# Side-chain replacements in a minibinder against a STAS/SEC14 domain-containing protein

The target was a STAS/SEC14 domain-containing protein from Hyphomicrobiales.

Target sequence: MISFSIRGDGIIHLHLCPPYAETDEESYLAALDRIGEIERPYAMVVDISGHVHLSREGELRQAAWAKRTRTQISAHCLAVALVRETPNPRSQQSFSRLWNIPVHVTSDSDEAMRFATGHLPASGKRP

Starting minibinder: MSEVQRAVAEYERAADRSFDELRAIARAKGLTAYFFVFSQKLGFFVGDIERAANDPDLTPEEKLAEMGRIFDEMMASTERHREEMQ

The predicted pose of the binder on its target:
């Protein structure tokens, strides 16, 4: 299952969880395409559970997406919070260096949401 | 085909081999997060090589030099990720 939402306050929530369907890879890649088109400040919460496997073609498309959107992400994405069952501090450092933006990896979804919203401008008045 | 175009093709083939090699290692060891980061960095390196190859302000010799420098960084990055996956 792939859930994707763009909130009015600038939070993008991407949730990947079992059971995974045959169409989930295309839905995920389509969500990435939408994120790459955002031209205003945003922050991301990415929640990944279970074992996510992209096909070779899917992984190549994801890498191509990163190449195309490198500047857009660096300019507009203010923070990324990753929710993982088993957080790895090394991953946090690696993701930070990839786009040179604040990244937090945690198993606590409320903590992830607080991290992401804390990086948005004027966050005190948003729903 | 020009020397610059031939070099792009060679470097892109090397990137494809690095991608497939580290993908196989990562899948065998359950190291999906490391492979994700590596694959994105690899995309950045290839994009920078292509940008250098198409830079109208560089001579062919300058293009080859810059592309070669980026390629060396790409291969060093591949080696570091391979070591981290062991």
């Amino acid at each position: 299952m792939i859930s994707f939402s763009i909130r009015g306050d600038g939070i993008i929530h991407l949730h990947l969880c079992p059971p995974y369907a045959e169409t989930d890879e295309e839905s995920y890649l389509a969500a990435l395409d939408r994120i790459g088109e955002i031209e205003r400040p945003y922050a991301m919460v990415v929640d990944i559970s279970g074992h996510v496997h992209l096909s070779r073609e899917g992984e190549l498309r994801q890498a191509a997406w990163a190449k195309r959107t490198r500047t857009q992400i660096s300019a507009h994405c203010l923070a990324v919070a990753l929710v993982r069952e088993t957080p790895n501090p090394r991953s946090q450092q690696s993701f930070s260096r990839l786009w040179n933006i604040p990244v937090h990896v945690t198993s606590d979804s409320d903590e992830a949401m607080r991290f992401a919203t804390g990086h948005l401008p004027a966050s005190g008045k948003r729903p | 085909m020009s020397e610059v175009q031939r070099a792009v093709a060679e470097y892109e083939r090397a990137a494809d081999r690095s991608f497939d090699e580290l993908r196989a290692i990562a899948r065998a060891k359950g190291l999906t997060a490391y492979f994700f980061v590596f694959s994105q960095k690899l995309g950045f390196f290839v994009g920078d090589i292509e940008r250098a190859a198409n830079d109208p302000d560089l001579t062919p010799e300058e293009k080859l030099a810059e592309m070669g420098r980026i390629f060396d960084e790409m291969m060093a990055s591949t080696e570091r990720h391979r070591e981290e996956m062991q």

All structures were predicted, and every statement about binding was computed from their interfaces rather than measured.

## Round 1: Arg23→Gln

Arg23→Gln, in the binder's first helix, was predicted to weaken binding greatly. The arginine had lain against target Arg56 and Glu59, forming a salt bridge with the latter and a hydrogen bond to the backbone of target Leu54. Glutamine, shorter and neutral, probably could not replace these links. The variant had no reliable pose, and the starting design remained the current lead.

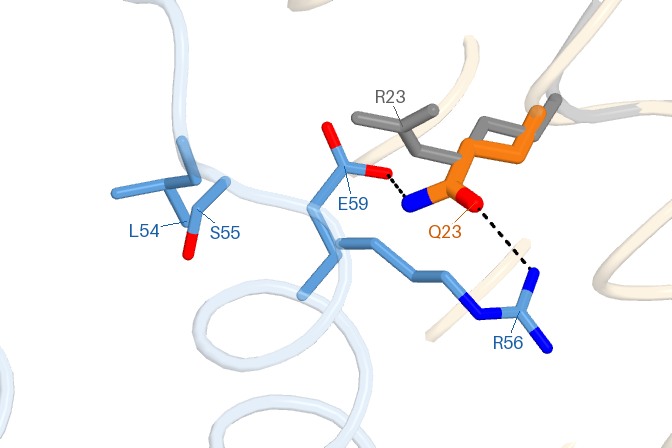
Arg23→Gln, with the old side chain in gray, the new one in orange, and target Leu54, Arg56 and Glu59 in blue. Dashes in these pictures mark polar contacts in a single prediction; the text goes by what most predictions agree on, which may be fewer bonds.

## Round 2: Val37→Ile

Val37→Ile, in the second helix, left predicted binding about the same. Both side chains rested against target Ser94 and Phe95, so the extra carbon apparently found nothing useful to do. Valine was retained.

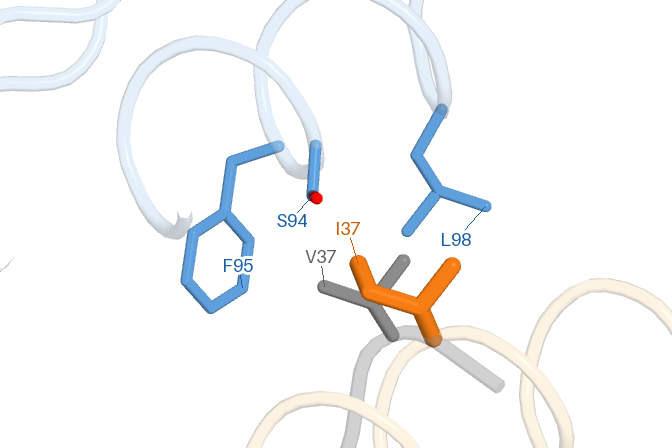
Val37→Ile beside target Ser94, Phe95 and Leu98.

## Round 3: Phe44→Gly

The second-helix replacement Phe44→Gly was expected to hurt. The ring had covered target Ala66, Lys67, Arg70, Leu98 and Trp99, whereas the glycine variant could not be placed with confidence. Lost nonpolar packing and a more flexible helix were both plausible causes. Phenylalanine stayed.

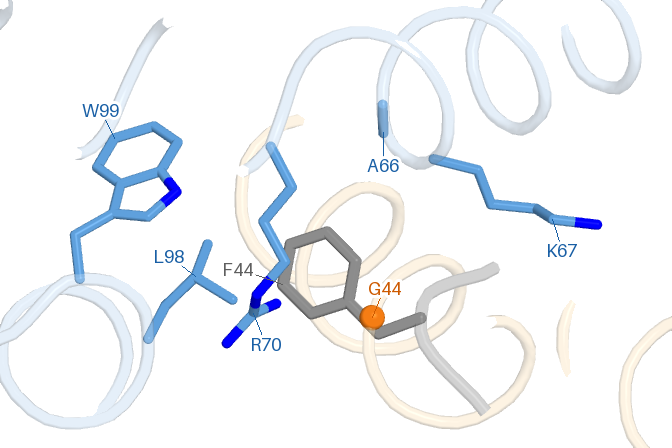
Phe44→Gly with target Ala66, Lys67, Arg70, Leu98 and Trp99.

## Round 4: Phe35→Ile

With Phe35→Ile in the second helix, the design was predicted to bind much more tightly and became the current lead. Phenylalanine had pressed against target Glu59, while isoleucine only grazed that residue and target Val52 and His53.

The binder also shifted. Its Asp16 gained a salt bridge with target Arg56, and its Arg27 met target His53. In exchange, binder Phe19 left target Glu59 and Leu60, binder Arg23 lost its hydrogen bond to the target backbone, and binder Asp20 approached the like charge of target Glu59. Removing a bulky ring from beside a carboxylate may have allowed a better overall fit.

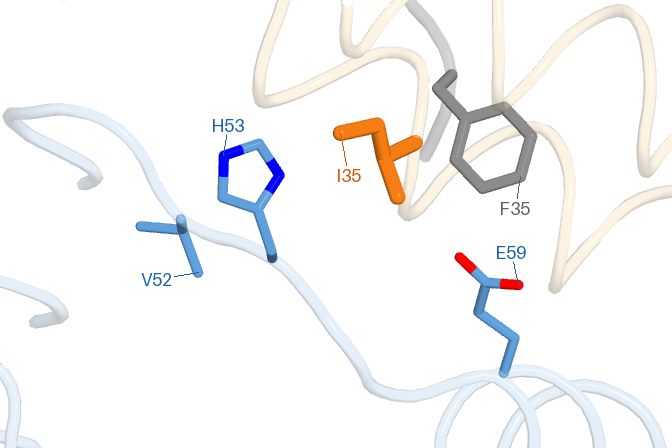
Phe35→Ile near target Val52, His53 and Glu59, with the old binder laid onto the new pose.

## Round 5: Phe44→Met

Phe44→Met was predicted to bind much more weakly and was dropped. In the current lead, the ring sat against target Ala66, Arg70, Leu98 and Trp99; with methionine, no dependable pose emerged. Together with the glycine result, this suggested that the patch needed a broad, rigid side chain as well as a hydrophobic one.

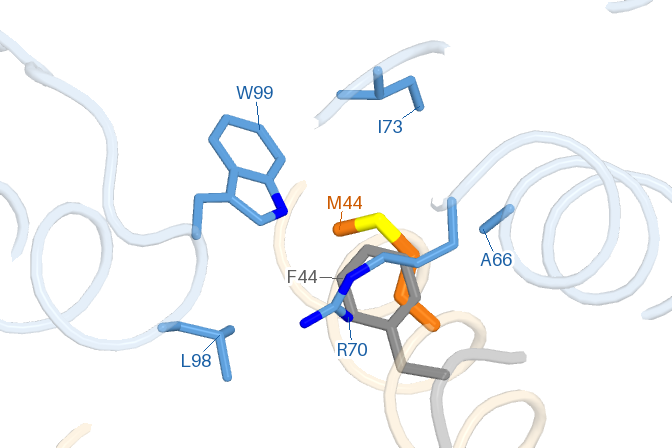
Phe44→Met among target Ala66, Arg70, Ile73, Leu98 and Trp99.

## Round 6: Arg80→Glu

The charge reversal Arg80→Glu, in the third helix, was expected to hurt binding. Arginine had no consistent target partner, whereas glutamate formed a salt bridge with target Arg97. Binder Lys41 and Glu84 gained contacts with target Ser94 and Arg90, respectively, but binder Val37 and Gln40 both lost their packing against target Leu98. That loss may have outweighed the gains, and the replacement was not kept.

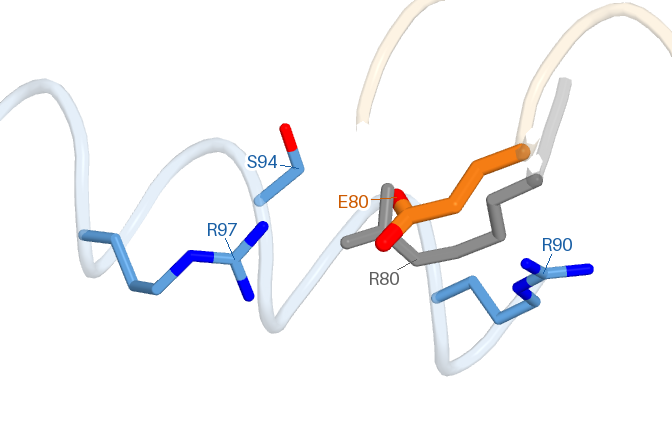
Arg80→Glu near target Arg90, Ser94 and Arg97, with the old binder laid onto the new pose.

## Round 7: Tyr34→Met

Predicted binding became much worse with Tyr34→Met, in the second helix. Tyrosine had leaned on target Ser94 and hydrogen-bonded to it. Methionine lacks a comparable polar group, which may explain why the variant found no convincing placement. The current lead was unchanged.

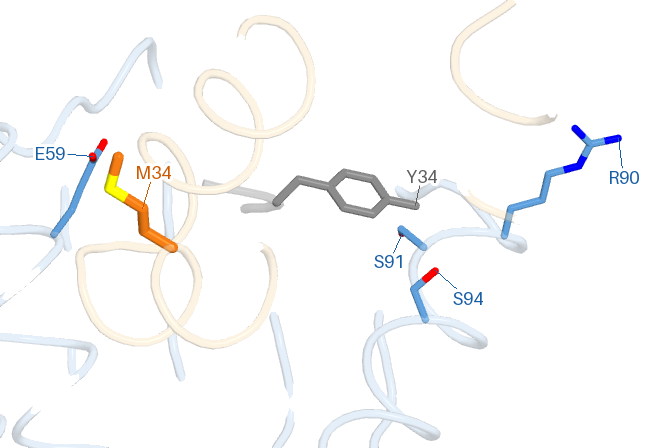
Tyr34→Met laid onto the earlier design's pose, with target Glu59, Arg90, Ser91 and Ser94.

## Round 8: Ala33→Asp

Ala33→Asp, in the second helix, was expected to help and joined Ile35 in the current lead. Alanine had touched only target Phe95. Aspartate kept that contact while adding a salt bridge with target Arg84 and a hydrogen bond to target Ser91. Its short carboxylate side chain seemed well suited to two polar partners that a methyl group could not satisfy.

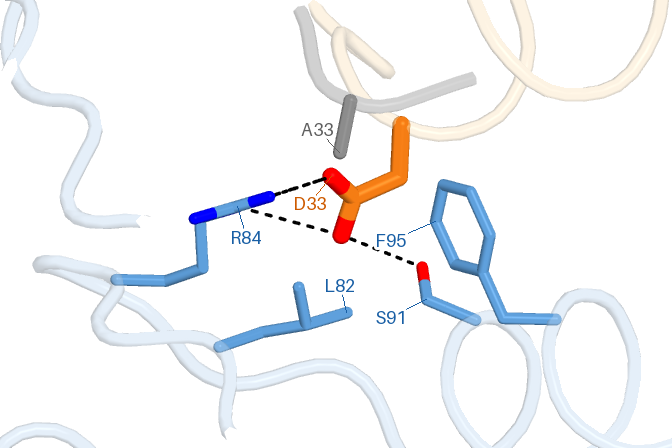
Ala33→Asp beside target Leu82, Arg84, Ser91 and Phe95.

## Round 9: Asp48→Trp

The variant carrying Asp48→Trp, further along the second helix, was predicted to bind far worse and was discarded. Aspartate had formed a salt bridge with target Arg70. Tryptophan removed the charge and added considerable bulk, either of which could account for the lack of a reliable pose.

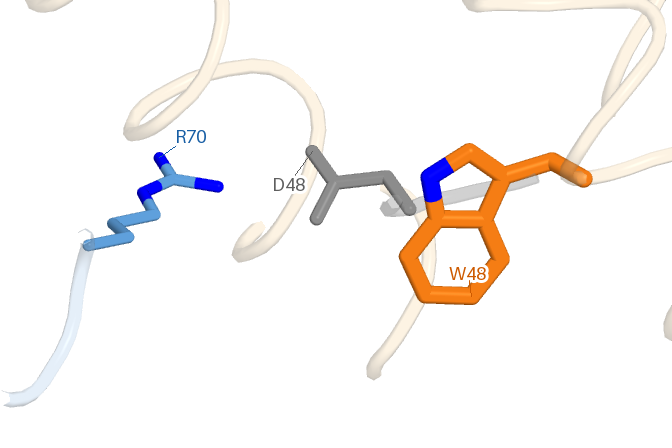
Asp48→Trp laid onto the earlier design's pose, next to target Arg70.

## Round 10: Gly43→Ile

Gly43→Ile, in the middle of the second helix, was expected to hurt greatly. Glycine had just brushed target Ala63, Ala66 and Lys67, and the isoleucine variant could not be confidently positioned. The two helices probably passed too closely here to admit a branched side chain, and glycine stayed.

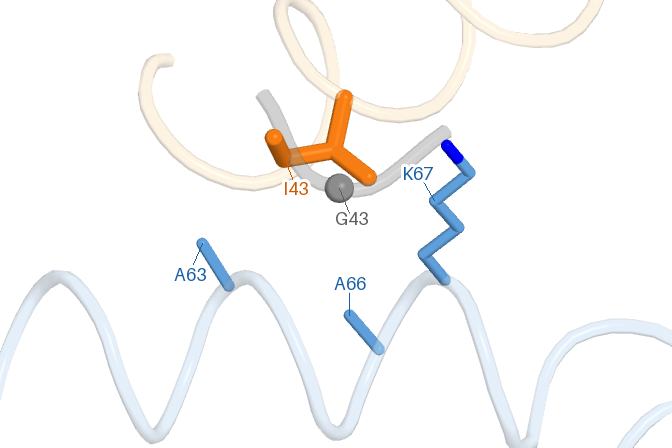
Gly43→Ile opposite target Ala63, Ala66 and Lys67.

## Round 11: Asp48→Gln

With Asp48→Gln, the design was predicted to bind more weakly, and aspartate was retained. The salt bridge with target Arg70 dwindled to a faint contact, and binder Asp16 lost its bridge to target Arg56. New contacts from binder Ser39 to target Glu59 and from binder Gln40 to target Gln62 apparently did not compensate. Both neutral replacements at position 48 thus pointed to a role for negative charge.

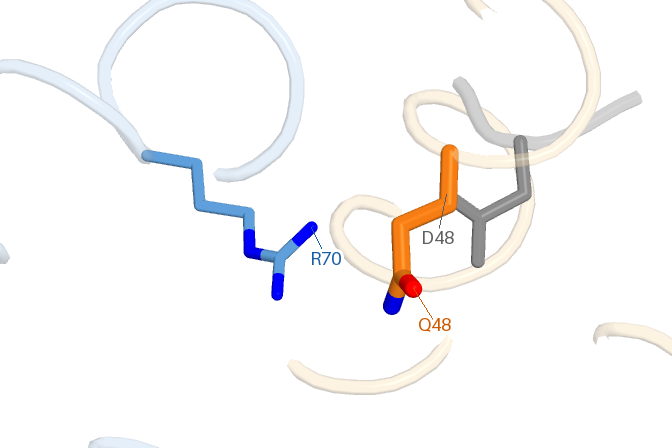
Asp48→Gln beside target Arg70.

## Round 12: Ser39→Gly

Ser39→Gly, in the second helix, was predicted to bind much worse and was set aside. Serine had rested on target Gln62, whereas glycine only skimmed target Ala63 and Ala66. Elsewhere, binder Arg27 gained a hydrogen bond to target His53, and binder Phe36 reached target Phe95. The contacts did not explain so large a penalty; glycine may have destabilized the helix.

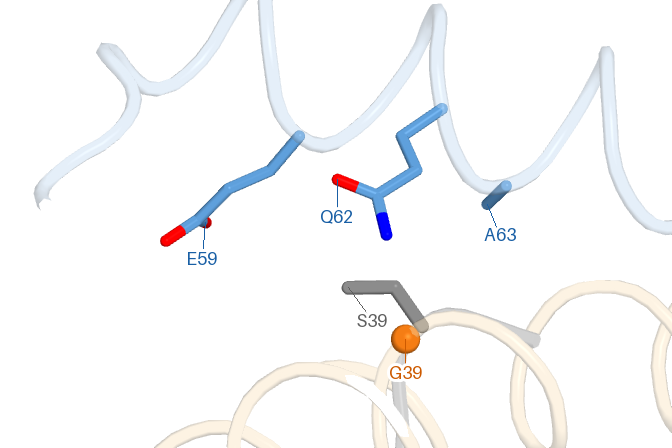
Ser39→Gly with target Glu59, Gln62 and Ala63.

## Round 13: Gln40→Lys

Gln40→Lys, in the second helix, was expected to make little difference. Glutamine had nestled among target Trp65, Ala66, Leu98 and Trp99. Lysine, also unbranched with a polar tip, kept the last three contacts and hydrogen-bonded to target Gln62, seemingly an even trade. The current lead kept glutamine.

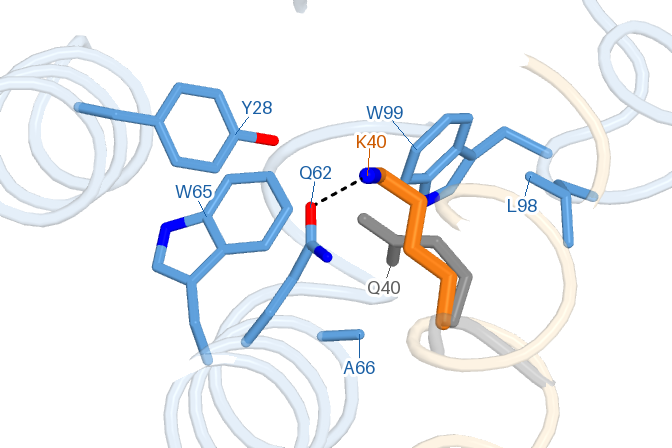
Gln40→Lys among target Tyr28, Gln62, Trp65, Ala66, Leu98 and Trp99.

## Round 14: Gln40→Tyr

Much weaker binding was predicted for Gln40→Tyr, which was not carried forward. The binder adopted a different pose, exchanging glutamine's contacts with target Trp65, Ala66, Leu98 and Trp99 for a glancing touch on target Pro41. A site that accepted two flexible side chains probably could not accommodate the rigid ring.

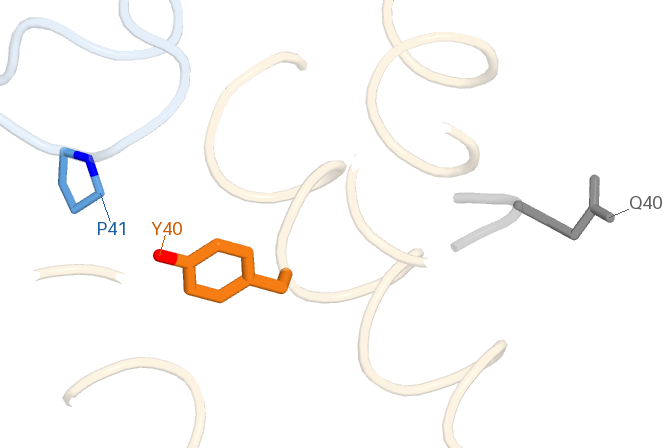
Gln40→Tyr near target Pro41, with the old binder laid onto the new pose.

## Round 15: Tyr34→Gln

Tyr34→Gln was predicted to bind better and entered the current lead. By this stage, tyrosine made only marginal contact with target Asn88, Arg90 and Ser94. Glutamine lay against that arginine and hydrogen-bonded to the serine. Binder Phe36 and Ser39 also gained packing against target Phe95 and Glu59, respectively, and binder Gln40 formed a hydrogen bond to target Gln62. The contrast with methionine, though tested in an earlier design, suggested that a polar tip mattered.

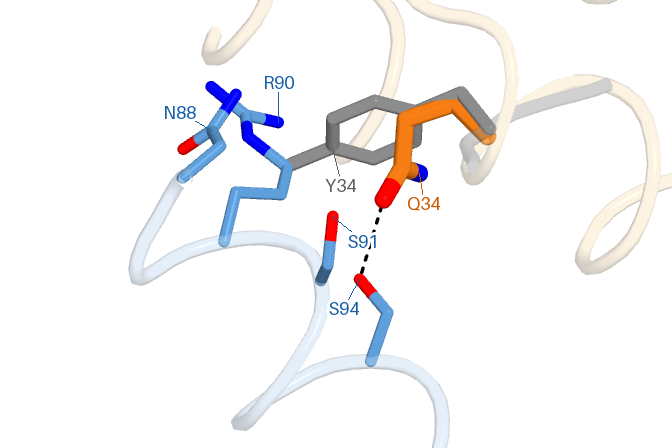
Tyr34→Gln beside target Asn88, Arg90, Ser91 and Ser94.

## Round 16: Leu42→Asp

Leu42→Asp, in the second helix, was expected to hurt, and leucine stayed. Both residues touched target Ala63, but a carboxylate was probably a poor neighbor for its methyl group. Binder Phe36 traded target Ile48 for Gln62, and binder Val37 gained target Leu98. The links from binder Ser39 and Gln40 acquired in the previous round were lost.

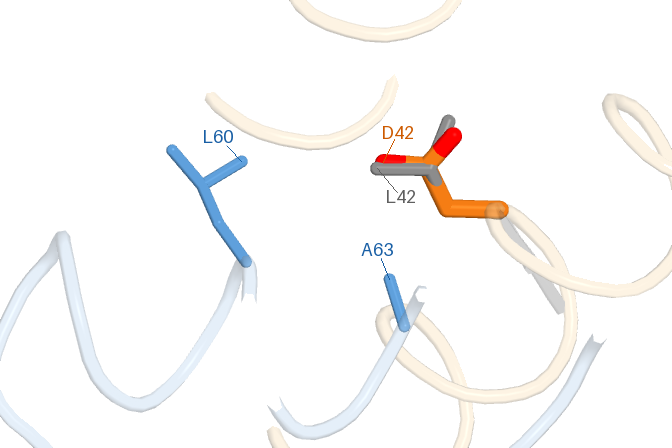
Leu42→Asp near target Leu60 and Ala63.

## The final design: Ala33→Asp + Tyr34→Gln + Phe35→Ile

The best design combined these three replacements. It had a confidently modelled interface and was predicted to bind much more tightly than the starting minibinder.

Final sequence: MSEVQRAVAEYERAADRSFDELRAIARAKGLTDQIFVFSQKLGFFVGDIERAANDPDLTPEEKLAEMGRIFDEMMASTERHREEMQ

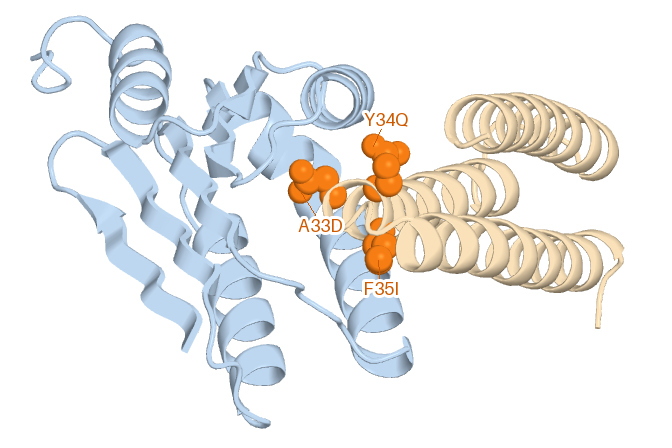
The final complex, with the target in pale blue, the binder in pale orange, and binder Asp33, Gln34 and Ile35 as orange spheres.

## What this target wants from a binder

The predictions favored an interface carried mainly by the binder's second helix. At its center, aromatic Phe44 and a slender, polar-tipped residue at position 40 shared target Ala66, Leu98 and Trp99. Binder Phe36, which was never varied, contacted target Tyr28, Ile48, Leu54 and Phe95, while valine or isoleucine served at binder position 37. At position 35, isoleucine was strongly preferred to phenylalanine.

Around that center, the models favored complementary polar groups: binder Arg23 against target Glu59, binder Asp33 against target Arg84 and Ser91, binder Gln34 against target Ser94, and binder Asp48 against target Arg70.

In the binder, they disfavored glycine at 39 or 44, methionine at 34 or 44, tyrosine at 40, branched bulk at 43, aspartate at 42, and loss of charge at 23 or 48. Glutamate at 80 was also disfavored despite its new salt bridge, so an added contact had to be judged alongside changes across the rest of the interface.